# Fitting a helix and a strand to a greasy cupin surface

The target is the (S)-ureidoglycine aminohydrolase cupin domain-containing protein from Candidatus Aquiluna sp. IMCC13023. The binder is a minibinder, a small designed protein. Each mutant is compared with the baseline, the best design so far. Every verdict on binding comes from a computed estimate of the interface, and the structures are models too; nothing here is measured.

Target sequence: MNLYETDVTNITEIMAGPWKAIKVVDATPGETLEFSTDGEEHGVFVIEGSFVATIPDGSTFEFKKDMSMTLASGGAASVVAGPEGFKICQVTMRVD

Starting binder sequence: GEEIKIFISDVTRDGRRYKKIRLERIDDDDDYYIMNIYVGKGNNLVIIELESNKDDDDGRLEKLRFFPEYWPLIRDLIKELRQQ

A model of the two together, with the target as the first chain:
């Protein structure tokens, strides 16, 4: 499947797995996004750029091109776009 | 088809301990895709790094597809490791 070239309206028919939604998200340098999960899981794949994620215990993690971050249900992260911003593919997944 | 090989180890990354899952896929034309998954204790965040011997646009698209295609397997492995 090619997310860049497909106008997909029913993701579950095209992709195997527990997918609820898939979207591409862009951010400008220094832009802050909040990720939190309740009853679902999120996956984030970095297409371009970078971000730093901060989780509730204060720990930070850098994510760059070709890295992914996942958050299980009940997880949270505050994300700040790096100096080049970012482009990510965000997937939302069903919880068993 | 592809063959998937899975290796599990204990590693330290940036002063933190993780269970590491290394998932290797080798395609028919000797192209390979590797997913390195770092599962930490005490938080819900998982770090995933993708490697490949392809650096063109097709390789980038395959890396993007690799995560969602194998998610059921990856999720089960992560759950199992967190229960240890």
């Amino acid at each position: 499947m090619n997310l860049y070239e497909t106008d997909v309206t029913n993701i579950t028919e095209i992709m195997a797995g527990p997918w609820k939604a898939i979207k591409v998200v862009d951010a400008t340098p220094g832009e802050t996004l909040e990720f939190s999960t309740d009853g679902e899981e999120h996956g984030v794949f970095v297409i371009e750029g970078s971000f730093v994620a901060t989780i509730p215990d204060g720990s930070t993690f850098e994510f760059k091109k070709d890295m992914s971050m996942t958050l299980a249900s009940g997880g949270a992260a505050s994300v700040v776009a790096g100096p080049e911003g970012f482009k990510i593919c965000q997937v939302t997944m069903r919880v068993d | 088809g592809e063959e998937i090989k899975i290796f599990i180890s204990d590693v330290t990354r940036d002063g933190r301990r993780y269970k590491k899952i290394r998932l290797e896929r080798i395609d028919d034309d000797d192209d390979y895709y590797i997913m390195n998954i770092y599962v930490g204790k005490g938080n819900n965040l998982v770090i995933i790094e993708l490697e490949s011997n392809k650096d063109d646009d097709d390789g980038r698209l395959e890396k993007l597809r690799f995560f969602p295609e194998y998610w059921p397997l990856i999720r089960d492995l992560i759950k199992e490791l967190r229960q240890q």

The site is mostly nonpolar. Phe45, Ile47, Ile55, Phe61, Phe63, Met67 and Met69 lie in its strands, with Trp19 in a loop. Charges sit among them: Glu41 and Asp66 are acidic, Lys65 is basic. A binder must cover the greasy area without burying a charge unpaired. The starting design has no reliable modelled pose, so its contacts cannot be described.

## I48S and F67T

This mutant changes Ile48, in a binder strand, to serine and Phe67, in the binder's helix, to threonine. Neither old residue has a dependable placement against the target. The pair is expected to hurt, and the baseline stays. The new residues have no trustworthy placement either, so the contacts cannot explain the result.

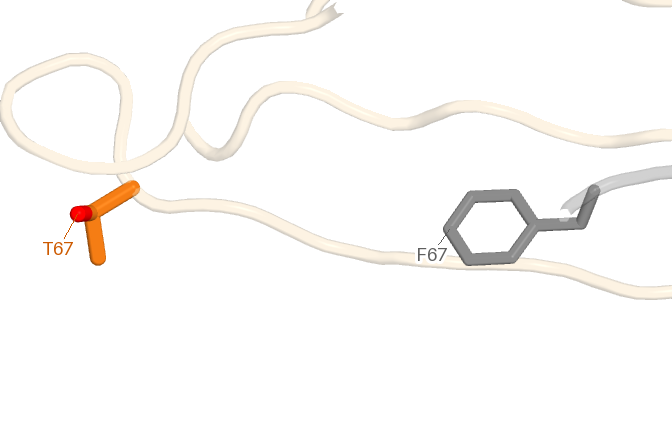
F67T with the old binder laid onto the new pose, the old side chain gray and the new one orange; no target residue is close enough to be drawn. Here and below, any dashes link polar atoms that lie close in one sampled model; only those that persist from model to model count as bonds in the text.

## N44P and P72L

Here a loop residue, Asn44, becomes proline, and Pro72 in the helix becomes leucine. In the baseline neither can be placed with confidence. Together they are expected to help greatly, and both are carried forward. Pro44 now rests against the target's Leu71, Ala72 and Gly75, with a backbone-to-backbone hydrogen bond to Ala72, while Leu72 covers Pro18 and Trp19. Nonpolar side chains probably suit both spots, but the gain cannot be divided between them.

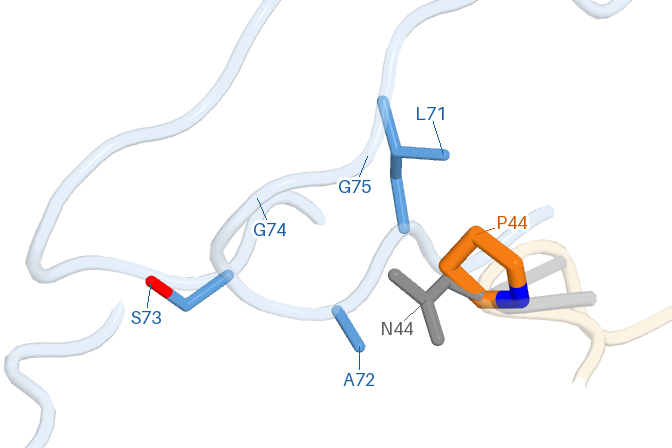
N44P beside the target's Leu71, Ala72, Ser73, Gly74 and Gly75.

## E49P and L72F

Strand residue Glu49, which lies against the target's Met67, becomes proline; Leu72, seated on Pro18 and Trp19, becomes phenylalanine. The pair is expected to hurt badly, and the baseline is kept. The model no longer gives either residue a dependable position. Proline is a poor fit for most strands, which may contribute, but the larger ring at 72 could also be at fault.

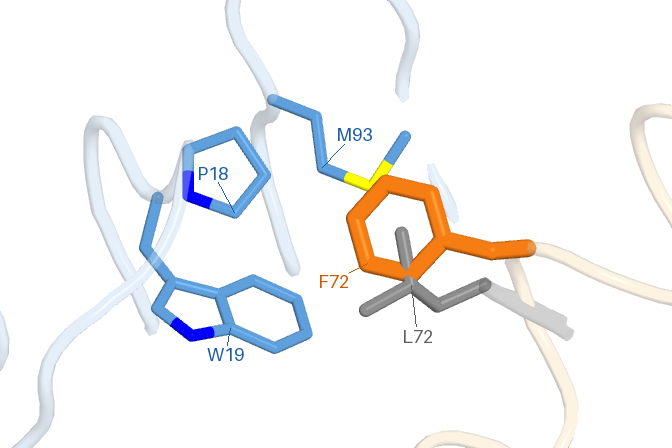
L72F near the target's Pro18, Trp19 and Met93.

## Y18F and L61F

Tyr18, in a strand, grazes the target's Phe61, and Leu61, in the helix, grazes Asn2. Both become phenylalanine. This mutant is expected to hurt severely, so neither mutation is kept. Yet Phe18 makes fuller contact with Phe61, and Phe61 of the binder lightly touches Met1. The contacts do not account for so large a loss.

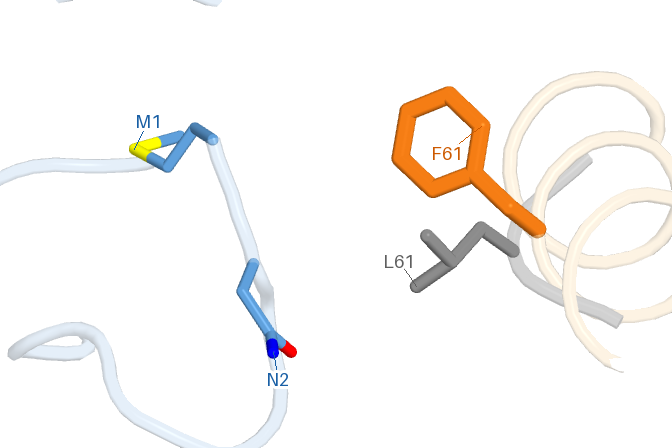
L61F near the target's Met1 and Asn2.

## V46S

Val46 sits in a binder strand and forms a backbone-to-backbone hydrogen bond with the target's Thr70. Its change to serine is expected to help, and it joins the baseline. Ser46 keeps that hydrogen bond, while the binder's Phe67 loses its contact with the target's Val44. The listed contacts show no gain that would explain the improvement.

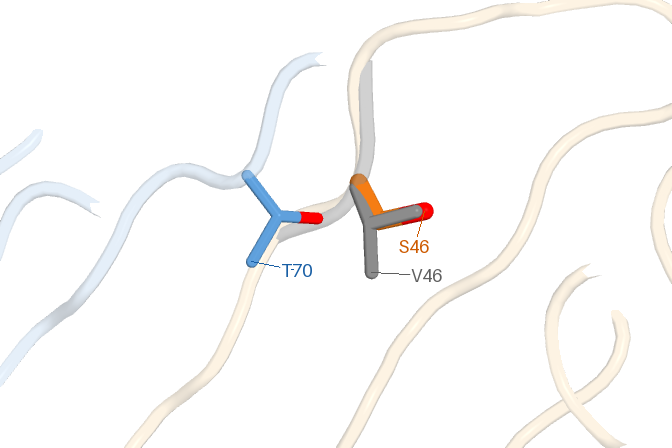
V46S beside the target's Thr70.

## R75S

Arg75, on the helix, lies along the target's Met93. Replacing it with serine is expected to hurt badly, and arginine stays. Ser75 forms a hydrogen bond to Glu41, and the binder's Ile48 gains contact with Thr70, but Met93 loses its partner. Serine is short and uncharged, so it probably cannot replace arginine's reach and positive charge near acidic Glu41.

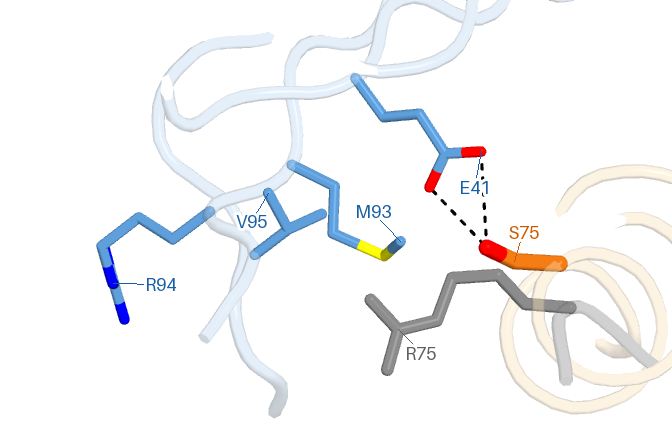
R75S near the target's Glu41, Met93, Arg94 and Val95.

## R13F and P68L

Arg13, in a strand, only brushes the target's Met67; Pro68, in the helix, rests on Trp19. They become phenylalanine and leucine. The pair is expected to be neutral, and the baseline is unchanged. Phe13 finds no stable contact, whereas Leu68 reaches Met15, Trp19 and Val91. Elsewhere, the binder's Arg16 loses Phe61 and its Phe67 loses Phe45, so gains and losses may offset each other.

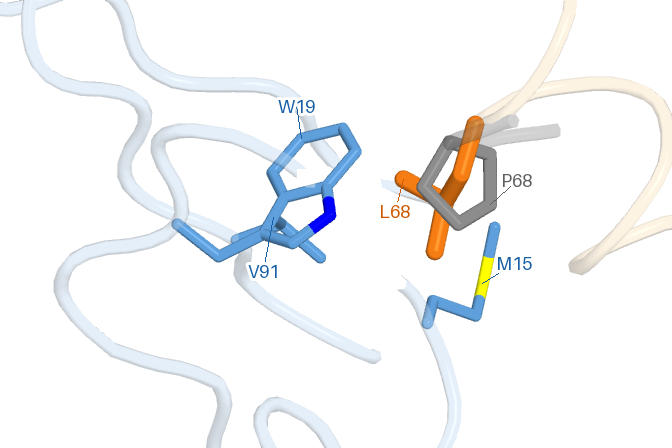
P68L near the target's Met15, Trp19 and Val91.

## Y18L and K63N

Tyr18 again grazes the target's Phe61. Lys63, on the helix, lies over Phe45 and forms a salt bridge with Asp66. They become leucine and asparagine, which is expected to hurt badly; both are dropped. Leu18 has no lasting contact, and Asn63 merely grazes Phe45. Asparagine is neutral and cannot keep the salt bridge, a likely part of the loss, though Y18L may share the blame.

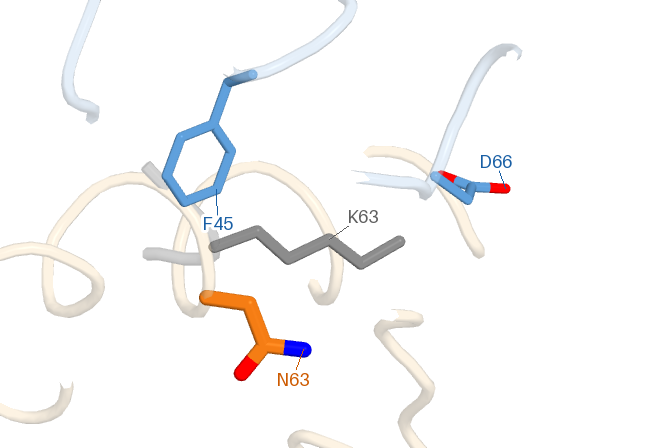
K63N beside the target's Phe45 and Asp66.

## R16L and L45A

Arg16, in a strand, lies against the target's Phe61. Leu45, in another strand, fills a greasy patch formed by Ile55, Phe61, Phe63 and Met69. With leucine at 16 and alanine at 45, binding is expected to suffer badly, and the baseline stands. Neither new residue has a reliable pose. Alanine is probably too small to cover that patch, but this mutant alone does not separate the two mutations.

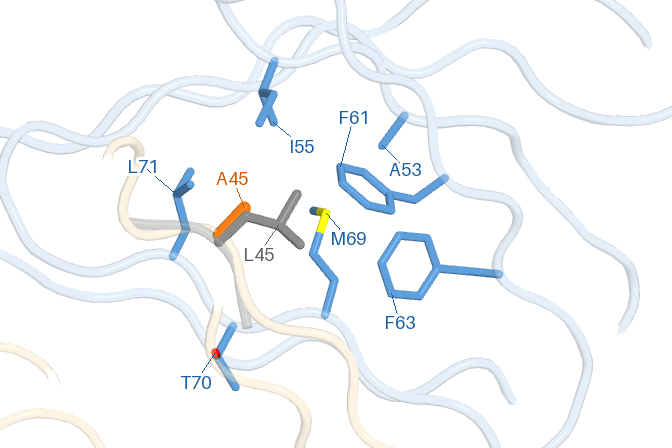
L45A near the target's Ala53, Ile55, Phe61, Phe63, Met69, Thr70 and Leu71.

## S46V and W71F

Ser46 holds its backbone hydrogen bond with Thr70. Trp71, on the helix, spreads over the target's Trp19, Glu41, His42, Gly43, Thr70 and Met93. They become valine, as in the starting design, and phenylalanine. The pair is expected to hurt badly and is rejected. No dependable contacts remain at either position. Phenylalanine is smaller than tryptophan and may cover too little, although reversing V46S could also contribute.

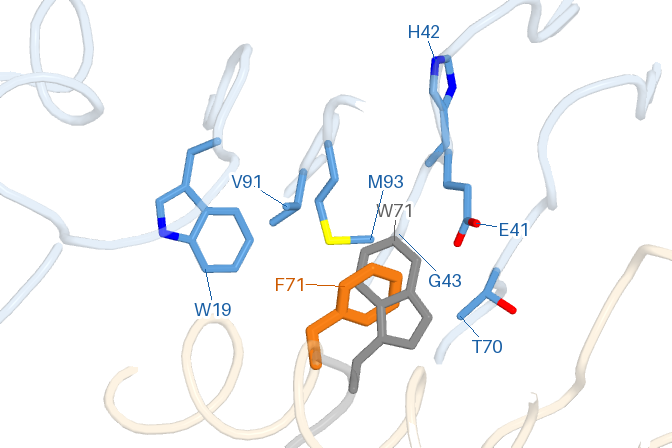
W71F near the target's Trp19, Glu41, His42, Gly43, Thr70, Val91 and Met93.

## R60T and P68L

Arg60, on the helix, sits close to the target's Lys65, positive beside positive, and Pro68 lies on Trp19. The mutations bring in threonine and leucine. Together they are expected to help, and both enter the baseline. Thr60 packs against Phe45 and Ile47 and hydrogen-bonds to Lys65; Leu68 covers Trp19 and Val91. Relief of the charge repulsion is a plausible cause, but the pair leaves the credit shared.

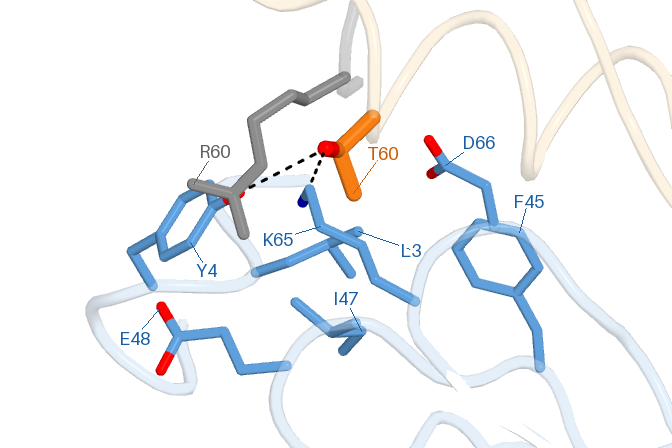
R60T near the target's Leu3, Tyr4, Phe45, Ile47, Glu48, Lys65 and Asp66.

## R16L

In this baseline, the side chain of Arg16 hydrogen-bonds to the backbone of the target's Thr60 and lies against Phe61. Leucine alone at this position is expected to make no real difference, and arginine stays. Leu16 has no lasting contact with the target. The arginine's contacts therefore seem to add little to the predicted binding.

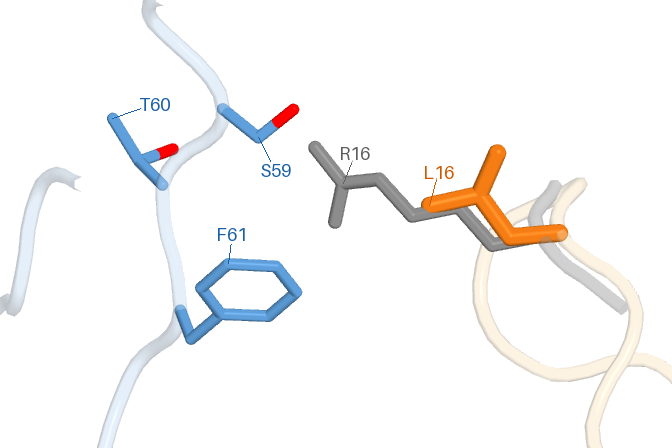
R16L near the target's Ser59, Thr60 and Phe61.

## L45V and L68A

Leu45 covers Ile55, Phe61, Phe63 and Met69, and Leu68 covers Trp19 and Val91. Valine and alanine replace them. This is expected to hurt badly, and both leucines remain. Val45 keeps only Ile55 and Met69; Ala68 touches Met15 and Trp19 but loses Val91. Both replacements are smaller, so lost nonpolar cover is the likely reason, with the shares unknown.

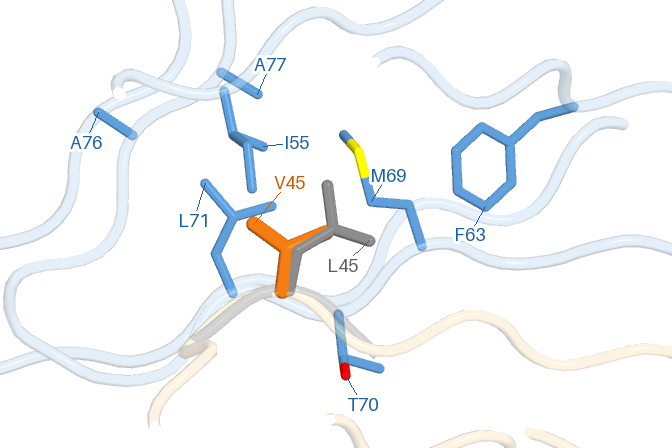
L45V near the target's Ile55, Phe63, Met69, Thr70, Leu71, Ala76 and Ala77.

## N43E and L61Y

Asn43, in a loop, brushes the target's Ile55 and Phe61, while Leu61 lies on Leu3. They become glutamate and tyrosine. No meaningful change is expected, and the baseline is retained. Glu43 comes near the target's Asp57, an unfavorable pairing of like charges, and Tyr61 still covers Leu3. Arg75 also loses its salt bridge with Glu41, so the neutral result is not fully explained.

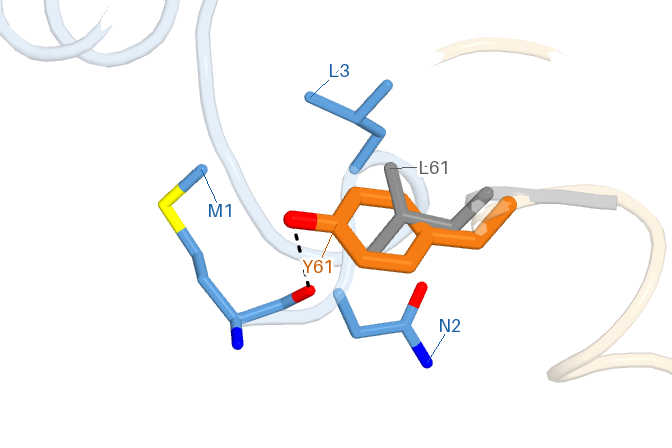
L61Y near the target's Met1, Asn2 and Leu3.

## I47W and R65Y

Ile47, in a strand, packs against the target's Phe61 and Phe63; Arg65, on the helix, has no stable contact. Tryptophan and tyrosine take their places. The mutant is expected to hurt, and neither is adopted. Trp47 touches the same two phenylalanines, and Tyr65 still finds no partner. Nearby, Leu45 loses Phe63 and Arg16 loses Phe61, perhaps because the bulky tryptophan crowds its neighbors.

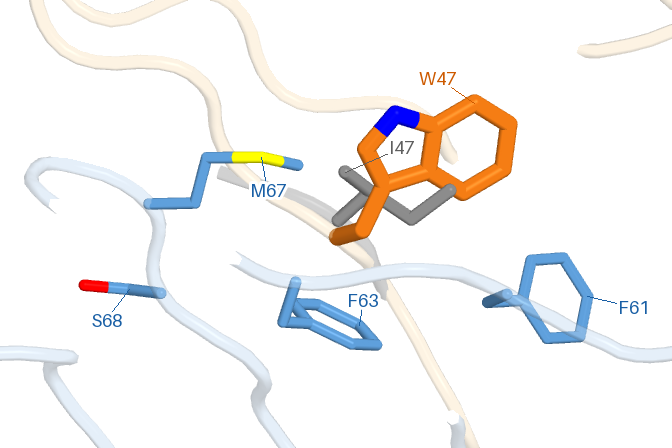
I47W near the target's Phe61, Phe63, Met67 and Ser68.

## L64F

Leu64, on the helix, sits among the target's Leu3, Phe45 and Cys89. Phenylalanine here is expected to leave binding about level, so leucine stays. Phe64 keeps those contacts and adds Met1, Ile22 and Val91. Broader contact brings no predicted benefit, and the contacts do not say why.

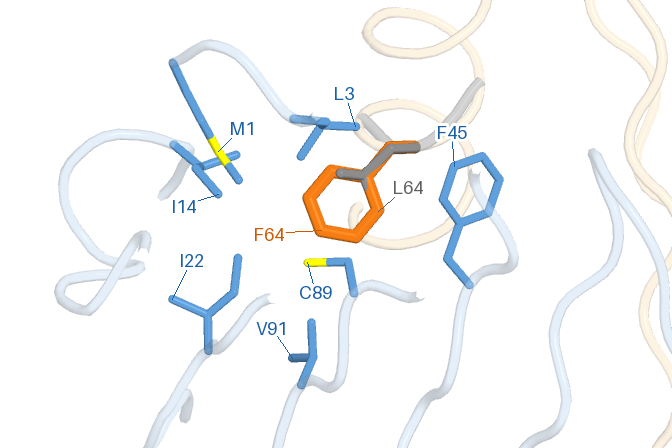
L64F near the target's Met1, Leu3, Ile14, Ile22, Phe45, Cys89 and Val91.

## L50F and R82T

Leu50, in a strand, covers Phe45 and Asp66 and shares a backbone-to-backbone hydrogen bond with Asp66. Arg82, on the helix, grazes Ala72. They become phenylalanine and threonine. The pair is expected to hurt and is set aside. Phe50 keeps its contacts and adds Met67, while Thr82 has no stable one. Elsewhere, Trp71 loses Glu41 and the binder's Asp57 nears the target's Glu48, a like-charge clash that may contribute.

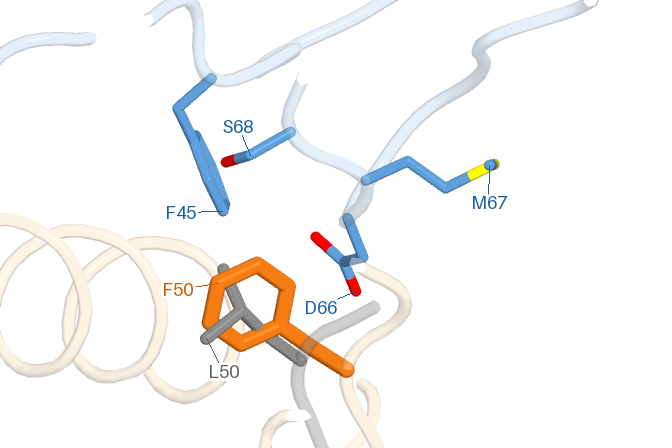
L50F near the target's Phe45, Asp66, Met67 and Ser68.

## N43I and S46Y

Asn43 brushes Ile55 and Phe61, and Ser46 has its backbone hydrogen bond with Thr70. They become isoleucine and tyrosine. The mutant is expected to hurt, and the baseline holds. Ile43 packs on Phe61; Tyr46 keeps the hydrogen bond and covers Thr70 and Ala72. But Leu45 loses Phe63 and Pro44 loses Gly75, so the added bulk may disturb better-placed neighbors.

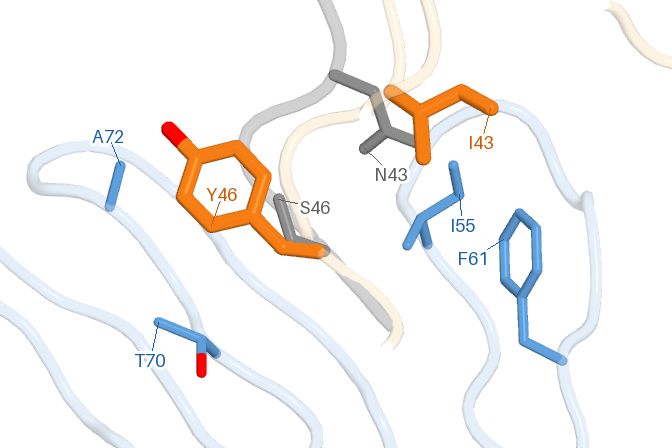
S46Y and N43I near the target's Ile55, Phe61, Thr70 and Ala72.

## The best design

The overall best is the baseline carrying N44P, V46S, R60T, P68L and P72L. It is predicted to bind far better than the start, with a confident modelled interface.

Final binder sequence: GEEIKIFISDVTRDGRRYKKIRLERIDDDDDYYIMNIYVGKGNPLSIIELESNKDDDDGTLEKLRFFLEYWLLIRDLIKELRQQ

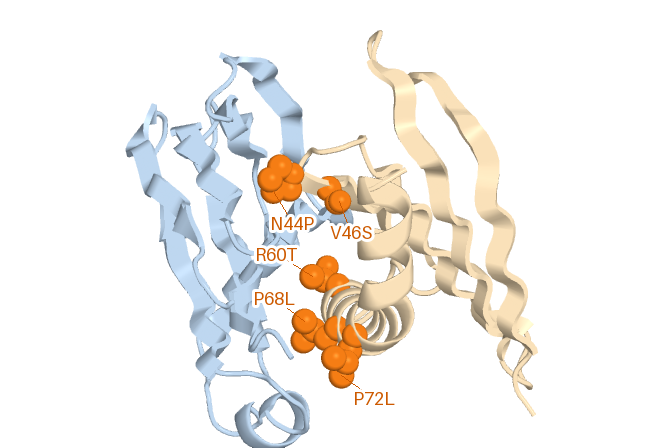
The whole final complex, target pale blue and binder pale orange, with the side chains that differ from the start as orange spheres.

## What this target wants from a binder

The predictions favor a strand and a helix that share the nonpolar surface. In the strand, position 45 wants leucine: both mutants with a smaller residue there fare far worse, and R16L alone is neutral, which points to L45A as the damaging half of its pair. Position 46 does best with serine; valine is worse in the one clean comparison, and tyrosine fares worse alongside N43I.

On the helix, leucines at 68 and 72 suit the area around Trp19, and Trp71 bridges greasy and polar neighbors, though each was tested only in pairs. Position 75 wants arginine, beside Glu41 and Met93, as a single mutation shows. Lysine at 63 pairs with Asp66, while threonine at 60 avoids setting a positive charge against Lys65; both lessons also rest on paired mutations.

Avoid shrinking the central nonpolar side chains, and do not assume that larger ones help: L64F gains contacts without predicted benefit, and the mutants with I47W or L50F are expected to be worse. Positions 16 and 64 appear tolerant of the single changes tried.